Substitutions in a minibinder against a Nocardioides helix-turn-helix protein

Our target is a helix-turn-helix domain-containing protein from Nocardioides.

Target sequence: MPADSFDPDVKEAARARLRARAEETRRKASPELTARQVAGLLGCPVSRVIDWAGSEALYAFASEEGLRFPEWQFPDGQRVPYLDLVLPSFGAATRHPYTVEGFLADVPHEELDDLTAVQWLIRGGHPEPVVQLAMSVARGF

Starting binder sequence: SSYSGLSAEEILKKIKKELEELREKLKEEGYSEKETDKKVDEKKIEIAKEVGPVELDKLFNYVEKNGLKKKFKYFLRFLQFYILEK

Structure prediction before any mutation:
Amino acid sequence: MPADSFDPDVKEAARARLRARAEETRRKASPELTARQVAGLLGCPVSRVIDWAGSEALYAFASEEGLRFPEWQFPDGQRVPYLDLVLPSFGAATRHPYTVEGFLADVPHEELDDLTAVQWLIRGGHPEPVVQLAMSVARGF
Amino acid sequence: SSYSGLSAEEILKKIKKELEELREKLKEEGYSEKETDKKVDEKKIEIAKEVGPVELDKLFNYVEKNGLKKKFKYFLRFLQFYILEK
């Protein structure tokens, strides 16, 4: 066990472990598509992809090179439905791309019959249980 | 920071208490659920500024060992990225 949180070597070792966790999360994360790539995938104009990002029908985040769209939203080349109802539940503290992906795409939930939110929604599941779960992440304490 | 020297359990209890107390206060003052959620979210960011890497590492280990609710794991992920990216 680390002996003292003020010890610089102990602090740096903790930072290194945290960086390793973050990099593992990054390696496991969905590929991040450009708006043009999404437009090609969905067979629609880039302007529609941008409109969907603005209305939260697609999840997008800014990078230095423009908007990025994580691929988990496009199973089998189709948009996950009801993201515009689910995404507003994520506030500033919970809207990081890896937090959103972890909650919606990676982790199954007992409340959704052990499906991920993405699996539940694509299979015709009602969005309200997903909205309630997303709100519990925002209200986690 | 006010979290230095505390065990992981003590840190989680302190954070939970602070956020629950804020939520109760805002309810009593008549804020809507949406307004309350926003202000509590802002408080989480303030908490992230005070949590250090040693404390966060302890929190991850504690949650992983004890199988705590998945919402705690998402909160720790937020703290991780906030601390490392700032």
């Amino acid at each position: 066990m680390p002996a003292d949180s003020f010890d610089p070597d102990v602090k740096e070792a903790a930072r290194a472990r945290l960086r390793a966790r973050a990099e593992e999360t990054r390696r496991k994360a969905s590929p991040e598509l450009t708006a043009r790539q999404v437009a090609g995938l969905l067979g629609c104009p880039v302007s529609r992809v941008i409109d969907w990002a603005g209305s939260e029908a697609l999840y997008a985040f800014a990078s230095e090179e423009g908007l990025r769209f994580p691929e988990w939203q496009f199973p089998d080349g189709q948009r996950v439905p009801y993201l515009d109802l689910v995404l507003p539940s994520f506030g500033a503290a919970t809207r990081h791309p890896y937090t959103v992906e972890g909650f919606l795409a990676d982790v199954p939930h007992e409340e959704l019959d052990d499906l991920t939110a993405v699996q539940w929604l694509i299979r015709g599941g009602h969005p309200e249980p997903v909205v309630q779960l997303a709100m519990s992440v925002a209200r986690g304490f | 920071s006010s979290y230095s020297g505390l065990s992981a359990e003590e840190i989680l209890k302190k954070i939970k208490k602070e956020l629950e107390e804020l939520r109760e206060k805002l309810k009593e003052e008549g804020y809507s659920e949406k307004e309350t959620d926003k202000k509590v979210d802002e408080k989480k960011i303030e908490i992230a500024k005070e949590v250090g890497p040693v404390e966060l590492d302890k929190l991850f280990n504690y949650v992983e060992k004890n199988g705590l609710k998945k919402k705690f794991k998402y909160f720790l992920r937020f703290l991780q990225f906030y601390i490392l990216e700032k």

All structures and outcomes here come from computer prediction, not measurement, and real binding may differ.

Variant 1. We begin with methionine in place of Glu33, in the binder's second helix. Against the parent, meaning the best design so far, this is predicted to be harmless. Glutamate forms a salt bridge with the target's Arg139, whereas methionine simply rests against it. That bridge seems dispensable, perhaps because the binder's Asp37 also pairs with the arginine. With nothing gained, we keep the parent.

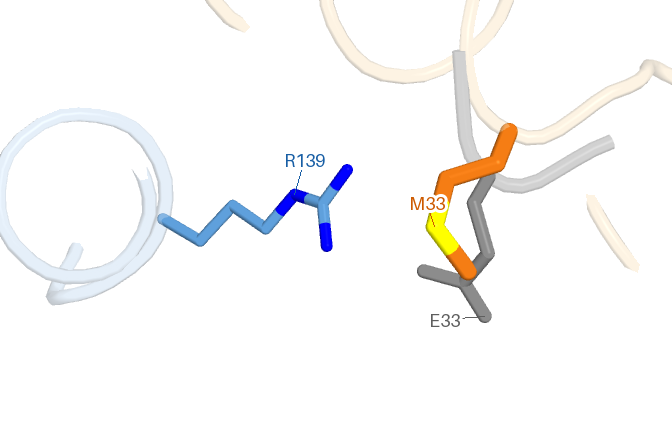
Methionine in place of Glu33 beside Arg139, with the old side chain in gray, the new one in orange and the target in blue. In every panel, a dashed line is a polar contact in that particular model; only those that persist from model to model count as bonds in the text.

Variant 2. Next come threonine in place of Leu56, valine in place of Asp57 and methionine in place of Phe81. The set is predicted to make no real difference. Threonine still touches the target's Leu18, and valine trades a salt bridge with Arg17 for packing on Ala14, Arg17 and Leu18. Methionine keeps His96 but leaves Ala22, Thr25 and Tyr98. Gains and losses may cancel, and the parent stays.

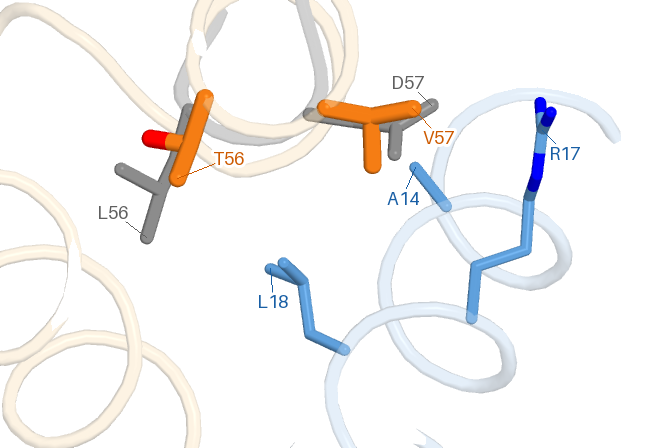
Valine in place of Asp57 and threonine in place of Leu56, with the target's Ala14, Arg17 and Leu18.

Variant 3. In the first helix, phenylalanine in place of Lys16 is predicted to be harmless. Both side chains lie against the target's last residue, Phe141. The binder's Lys71 now reaches that ring too, while Leu12 and Ile15 lose it. The contacts seem merely redistributed, and we do not keep the substitution.

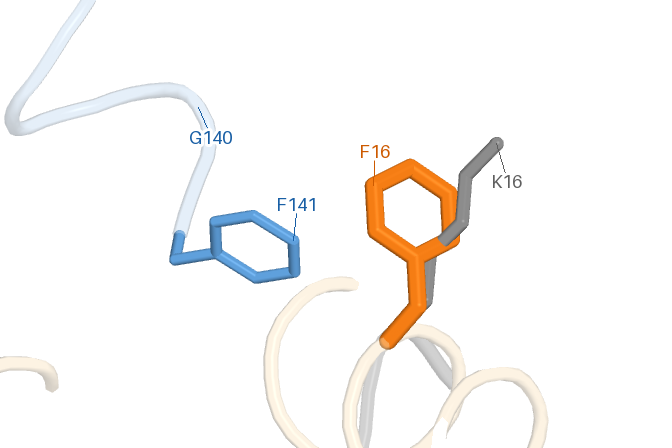
Phenylalanine in place of Lys16, near the target's Gly140 and Phe141.

Variant 4. Take valine in place of Pro53, lysine in place of Phe72 and leucine in place of Lys73. This combination is predicted to be very harmful. In the parent, Pro53 meets the target's Arg15, Phe72 meets Phe141, and Lys73 has no lasting partner. The variant cannot be placed on the target with confidence, so we have no new contacts to read. A charge in a hydrophobic spot may be to blame, but that is a guess.

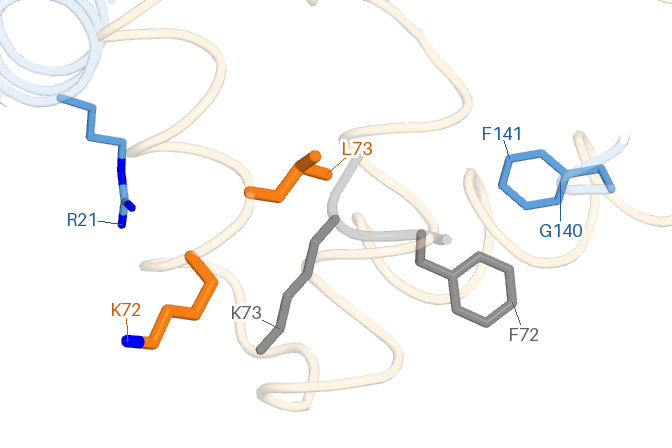
Lysine in place of Phe72 and leucine in place of Lys73, laid onto the parent's pose near the target's Arg21, Gly140 and Phe141.

Variant 5. Tyrosine in place of Phe75, in the fourth helix, is predicted to be neutral. Either ring packs against the target's Phe141, so the added hydroxyl appears tolerated. Elsewhere, the binder's Tyr74 and Gln80 lose hydrogen bonds to the target backbone, while Ile45 reaches Ala92 and Gln80 reaches Arg21. The parent stands.

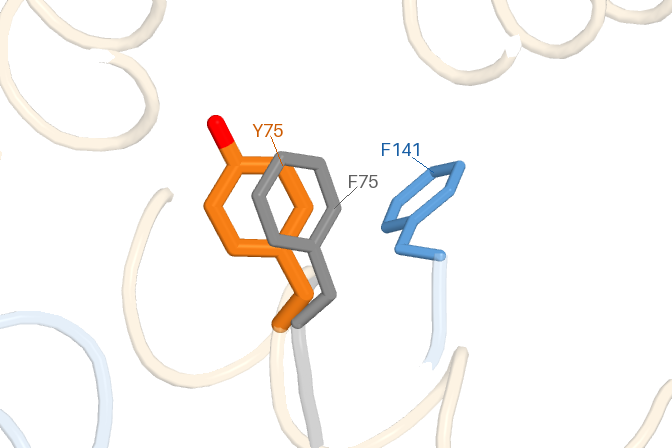
Tyrosine in place of Phe75, beside the target's Phe141.

Variant 6. With tyrosine in place of Phe60, in the third helix, the change is predicted to be harmless. The ring covers the target's Leu18 and Arg21 with or without a hydroxyl. The binder's Gln80 again loses its bond to the Leu18 backbone, which suggests that bond contributes little. We stay with phenylalanine.

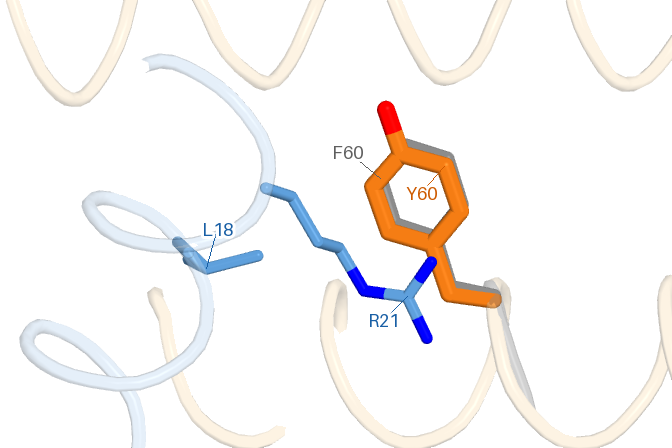
Tyrosine in place of Phe60, with the target's Leu18 and Arg21.

Variant 7. Now we have leucine in place of Asp41, tyrosine in place of Glu55 and tryptophan in place of Phe75. Together they are predicted to be harmful. Aspartate hydrogen-bonds to the backbone of the target's Ala92; leucine cannot, and finds no stable contact. Tyrosine reaches the target's Asp4 and Phe6, and tryptophan adds a backbone bond to Gly140. But the binder shifts, and its Leu12 and Ile15 leave Phe141. The new contacts apparently fail to compensate.

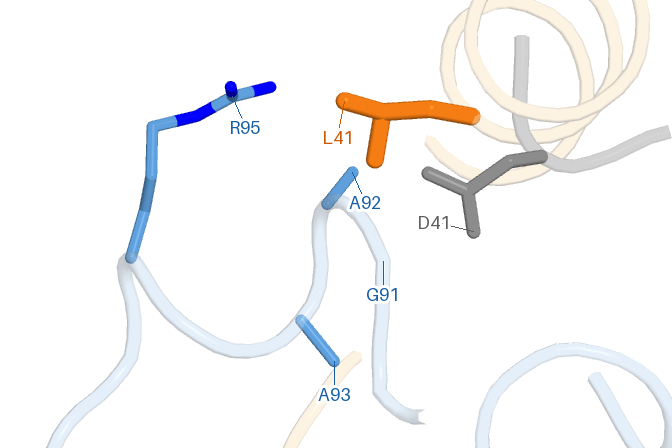
Leucine in place of Asp41, near the target's Gly91, Ala92, Ala93 and Arg95.

Variant 8. Glutamate in place of Asp41, serine in place of Pro53 and lysine in place of Tyr74 are jointly predicted to be harmful. Glutamate moves its backbone bonding from the target's Ala92 to Ala93 and Thr94, and serine adds a bond to the Lys11 backbone. Lysine keeps Thr99, Phe103 and Val137 but loses Gly102. A charged, flexible chain probably suits this largely nonpolar patch less than a ring does, though we cannot separate the substitutions.

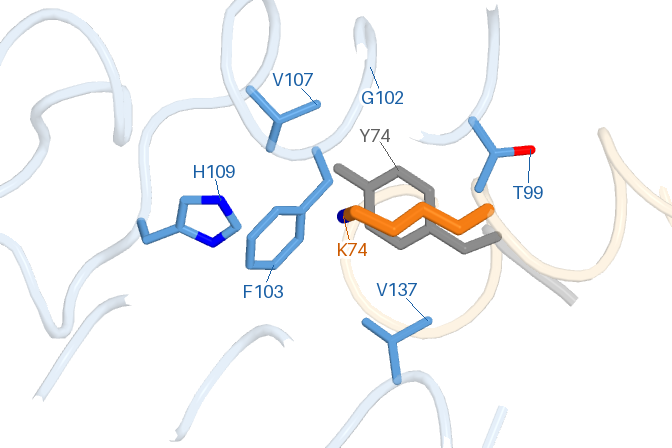
Lysine in place of Tyr74, among the target's Thr99, Gly102, Phe103 and Val137.

Variant 9. Consider valine in place of Ile45, glycine in place of Leu68 and phenylalanine in place of Tyr74. The trio is predicted to be helpful and becomes the parent. Valine touches the target's Ala92, where isoleucine had no consistent contact. Position 68, in a binder loop, stays out of the interface. Phenylalanine gives up the hydrogen bond to the target's Gly102 but still packs there, and exchanges Val137 for Val107. Better nonpolar fit is a plausible reason, with the credit shared.

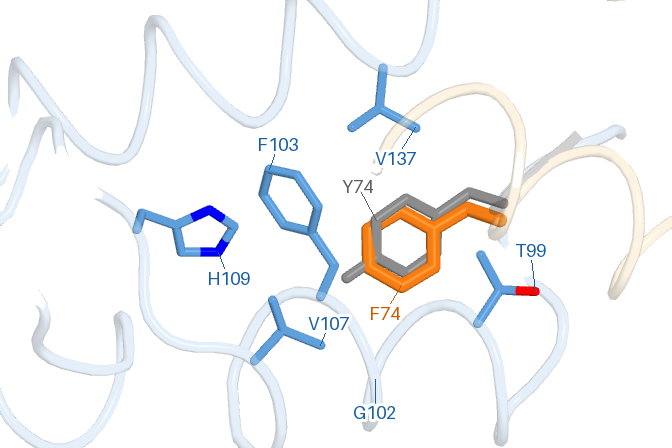
Phenylalanine in place of Tyr74, with the target's Thr99, Gly102, Phe103, Val107 and Val137.

Variant 10. Here we have asparagine in place of Asp37, phenylalanine in place of Leu56 and valine in place of Phe78. The result is predicted to be harmful. Uncharged asparagine loses the salt bridge to the target's Arg139, while phenylalanine meets Leu18 as leucine did. Valine only grazes Ala93, on which the larger ring rested. Lost charge pairing and lost bulk could both contribute.

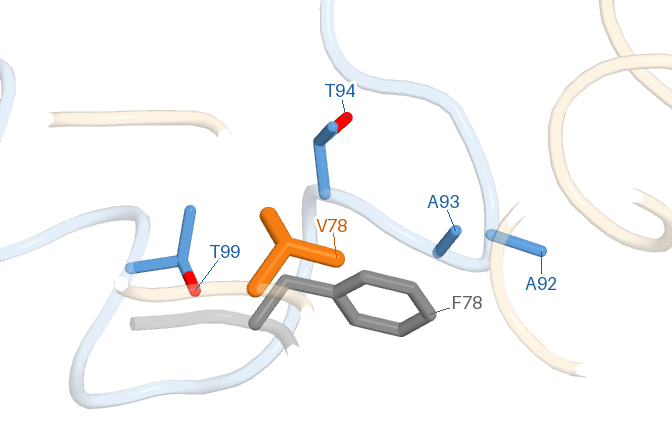
Valine in place of Phe78, near the target's Ala92, Ala93, Thr94 and Thr99.

Variant 11. Isoleucine in place of Phe72, with leucine in place of Gln80, is predicted to be helpful. Isoleucine hardly reaches the target's Phe141, which the old ring packed against. Leucine gives up glutamine's backbone bond to Leu18 and instead nestles against Leu18, Arg21 and Ala22. That fuller hydrophobic contact is the likelier explanation, although neither substitution is tested alone. Both are carried forward.

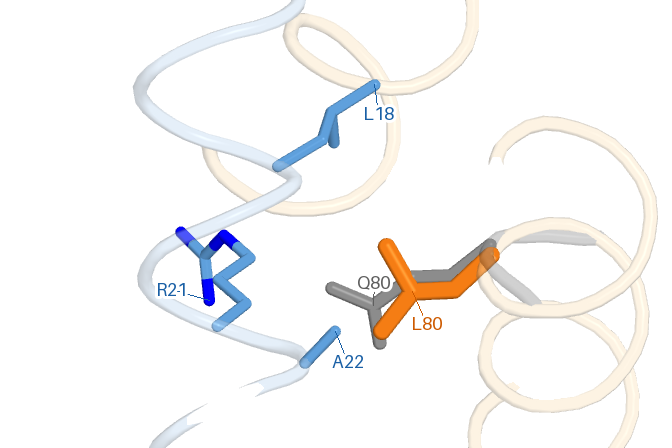
Leucine in place of Gln80, with the target's Leu18, Arg21 and Ala22.

Variant 12. Back in the first helix, threonine in place of Ile15 is predicted to be helpful, giving us a new parent. Both residues touch the target's Phe141, so the local contact does not explain it. Farther away, the binder's Asp41 gains hydrogen bonds to the backbone and side chain of the target's Thr94, while Lys44 and Phe78 leave Ala93. The benefit may come indirectly, from a reseating of this target loop.

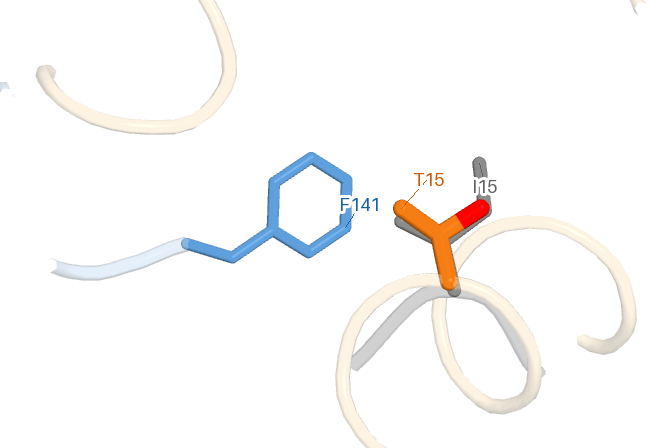
Threonine in place of Ile15, beside the target's Phe141.

Variant 13. We turn to glutamine in place of Leu12, aspartate in place of Glu55 and valine in place of Glu85. These are predicted to be strongly harmful. Glutamine loses leucine's contact with the target's Phe141, the shorter aspartate loses the hydrogen bond to Ser5, and valine cannot bond to His96. The binder moves, and its Glu33 and Asp37 no longer pair with the target's Arg139. Releasing widely separated anchors together may be what unsettles it.

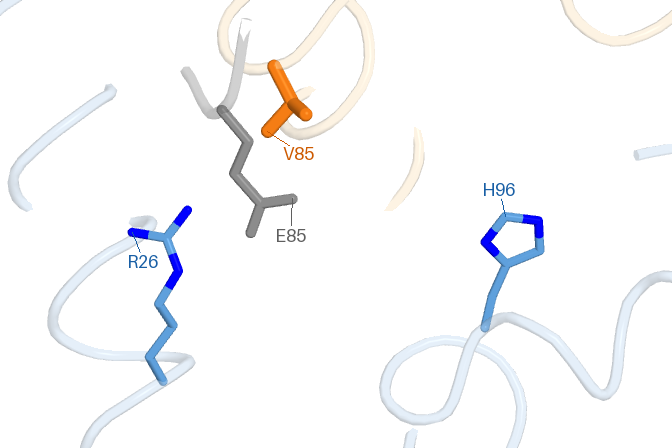
Valine in place of Glu85, with the target's Arg26 and His96.

Variant 14. Glutamine in place of Arg23, valine in place of Leu56 and lysine in place of Leu84 make a set predicted to be harmful. Glutamine removes a positive charge near the target's Arg139, but also most of the packing there. Valine keeps contact with Leu18. Lysine abandons leucine's seat on Leu18 and Arg19, and lies on Ala22, close to Arg26. Lost packing and repulsion from that arginine are reasonable suspects.

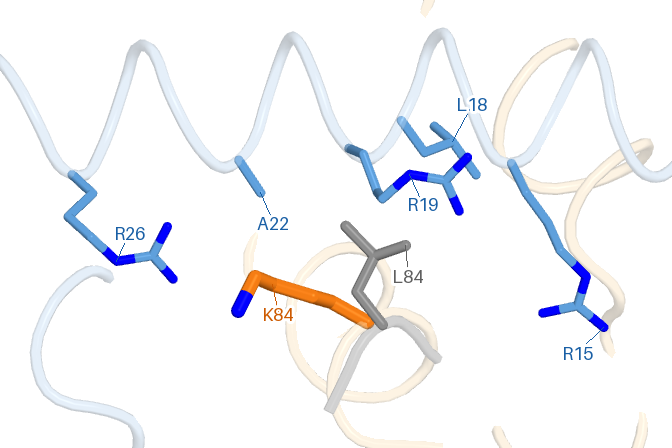
Lysine in place of Leu84, with the target's Leu18, Arg19, Ala22 and Arg26.

Variant 15. Phenylalanine in place of Lys44, in the second helix, is predicted to be very harmful. Lysine lies along the target's Thr94 and hydrogen-bonds to the backbone of Ala138, linking two stretches of the target. The ring cannot donate that bond and touches only Ala93. The binder's Asp41 also loses its hold on Thr94. This single substitution thus appears to disrupt a wider polar network.

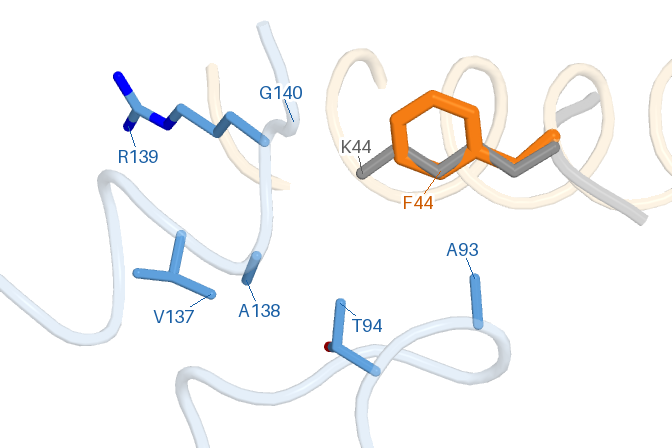
Phenylalanine in place of Lys44, with the target's Ala93, Thr94 and Ala138.

Variant 16. For tyrosine in place of Asp41, tyrosine in place of Phe60 and tryptophan in place of Leu84, the outcome is predicted to be severely harmful. Aspartate bonds to the target backbone from Ala92 to Thr94; tyrosine merely leans on Ala92. Position 60 keeps its contacts, and that substitution looked harmless alone. Tryptophan retains the target's Leu18 but swaps Arg19 for Arg15. The lost hydrogen bonds seem the likeliest cause, though tryptophan's bulk may contribute.

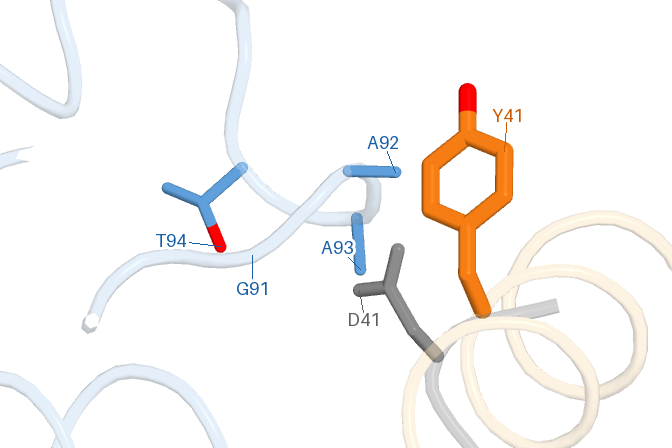
Tyrosine in place of Asp41, beside the target's Gly91, Ala92, Ala93 and Thr94.

The best design overall is variant 12, carrying Thr15, Val45, Gly68, Ile72, Phe74 and Leu80. It is predicted to be far better than the starting binder, with a confidently modelled interface.

Final binder sequence: SSYSGLSAEEILKKTKKELEELREKLKEEGYSEKETDKKVDEKKVEIAKEVGPVELDKLFNYVEKNGGKKKIKFFLRFLLFYILEK

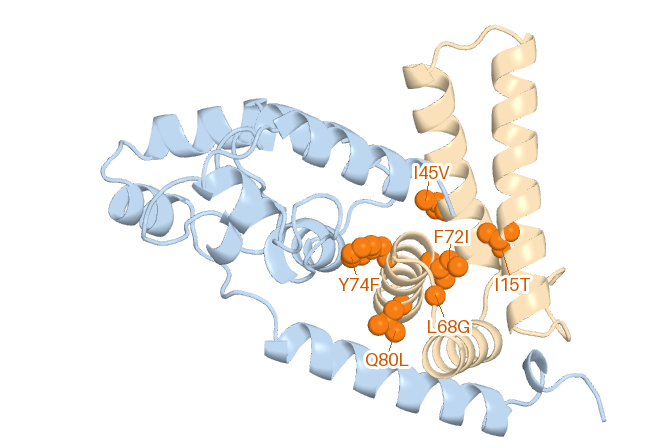
The final complex, with the target in pale blue, the binder in pale orange and side chains that differ from the start as orange spheres.

So what does this target want? The predictions favor hydrophobic cover in several places. The binder's Leu56, Phe60, Leu80 and Leu84 surround the target's Leu18, with Phe81 nearby on Ala22 and Tyr98. The binder's Phe74 lies on Gly102, Phe103 and Val137, while its Leu12, Thr15, Lys16, Leu19 and Phe75 gather around the target's Phe141. Tyrosine is tolerated at binder positions 60 and 75.

They also favor polar side chains where the target offers backbone: aspartate at binder position 41 for the loop from Ala92 to Thr94, and lysine at 44 for Ala138. Around the edges, the binder's Asp37 pairs with Arg139, Glu55 with Ser5 and Glu85 with His96.

The clearest thing to avoid is phenylalanine at position 44. The predictions also discourage replacing Asp41, putting lysine at 72, 74 or 84, shrinking Phe78 and removing several edge contacts together, though those warnings all rest on combined substitutions.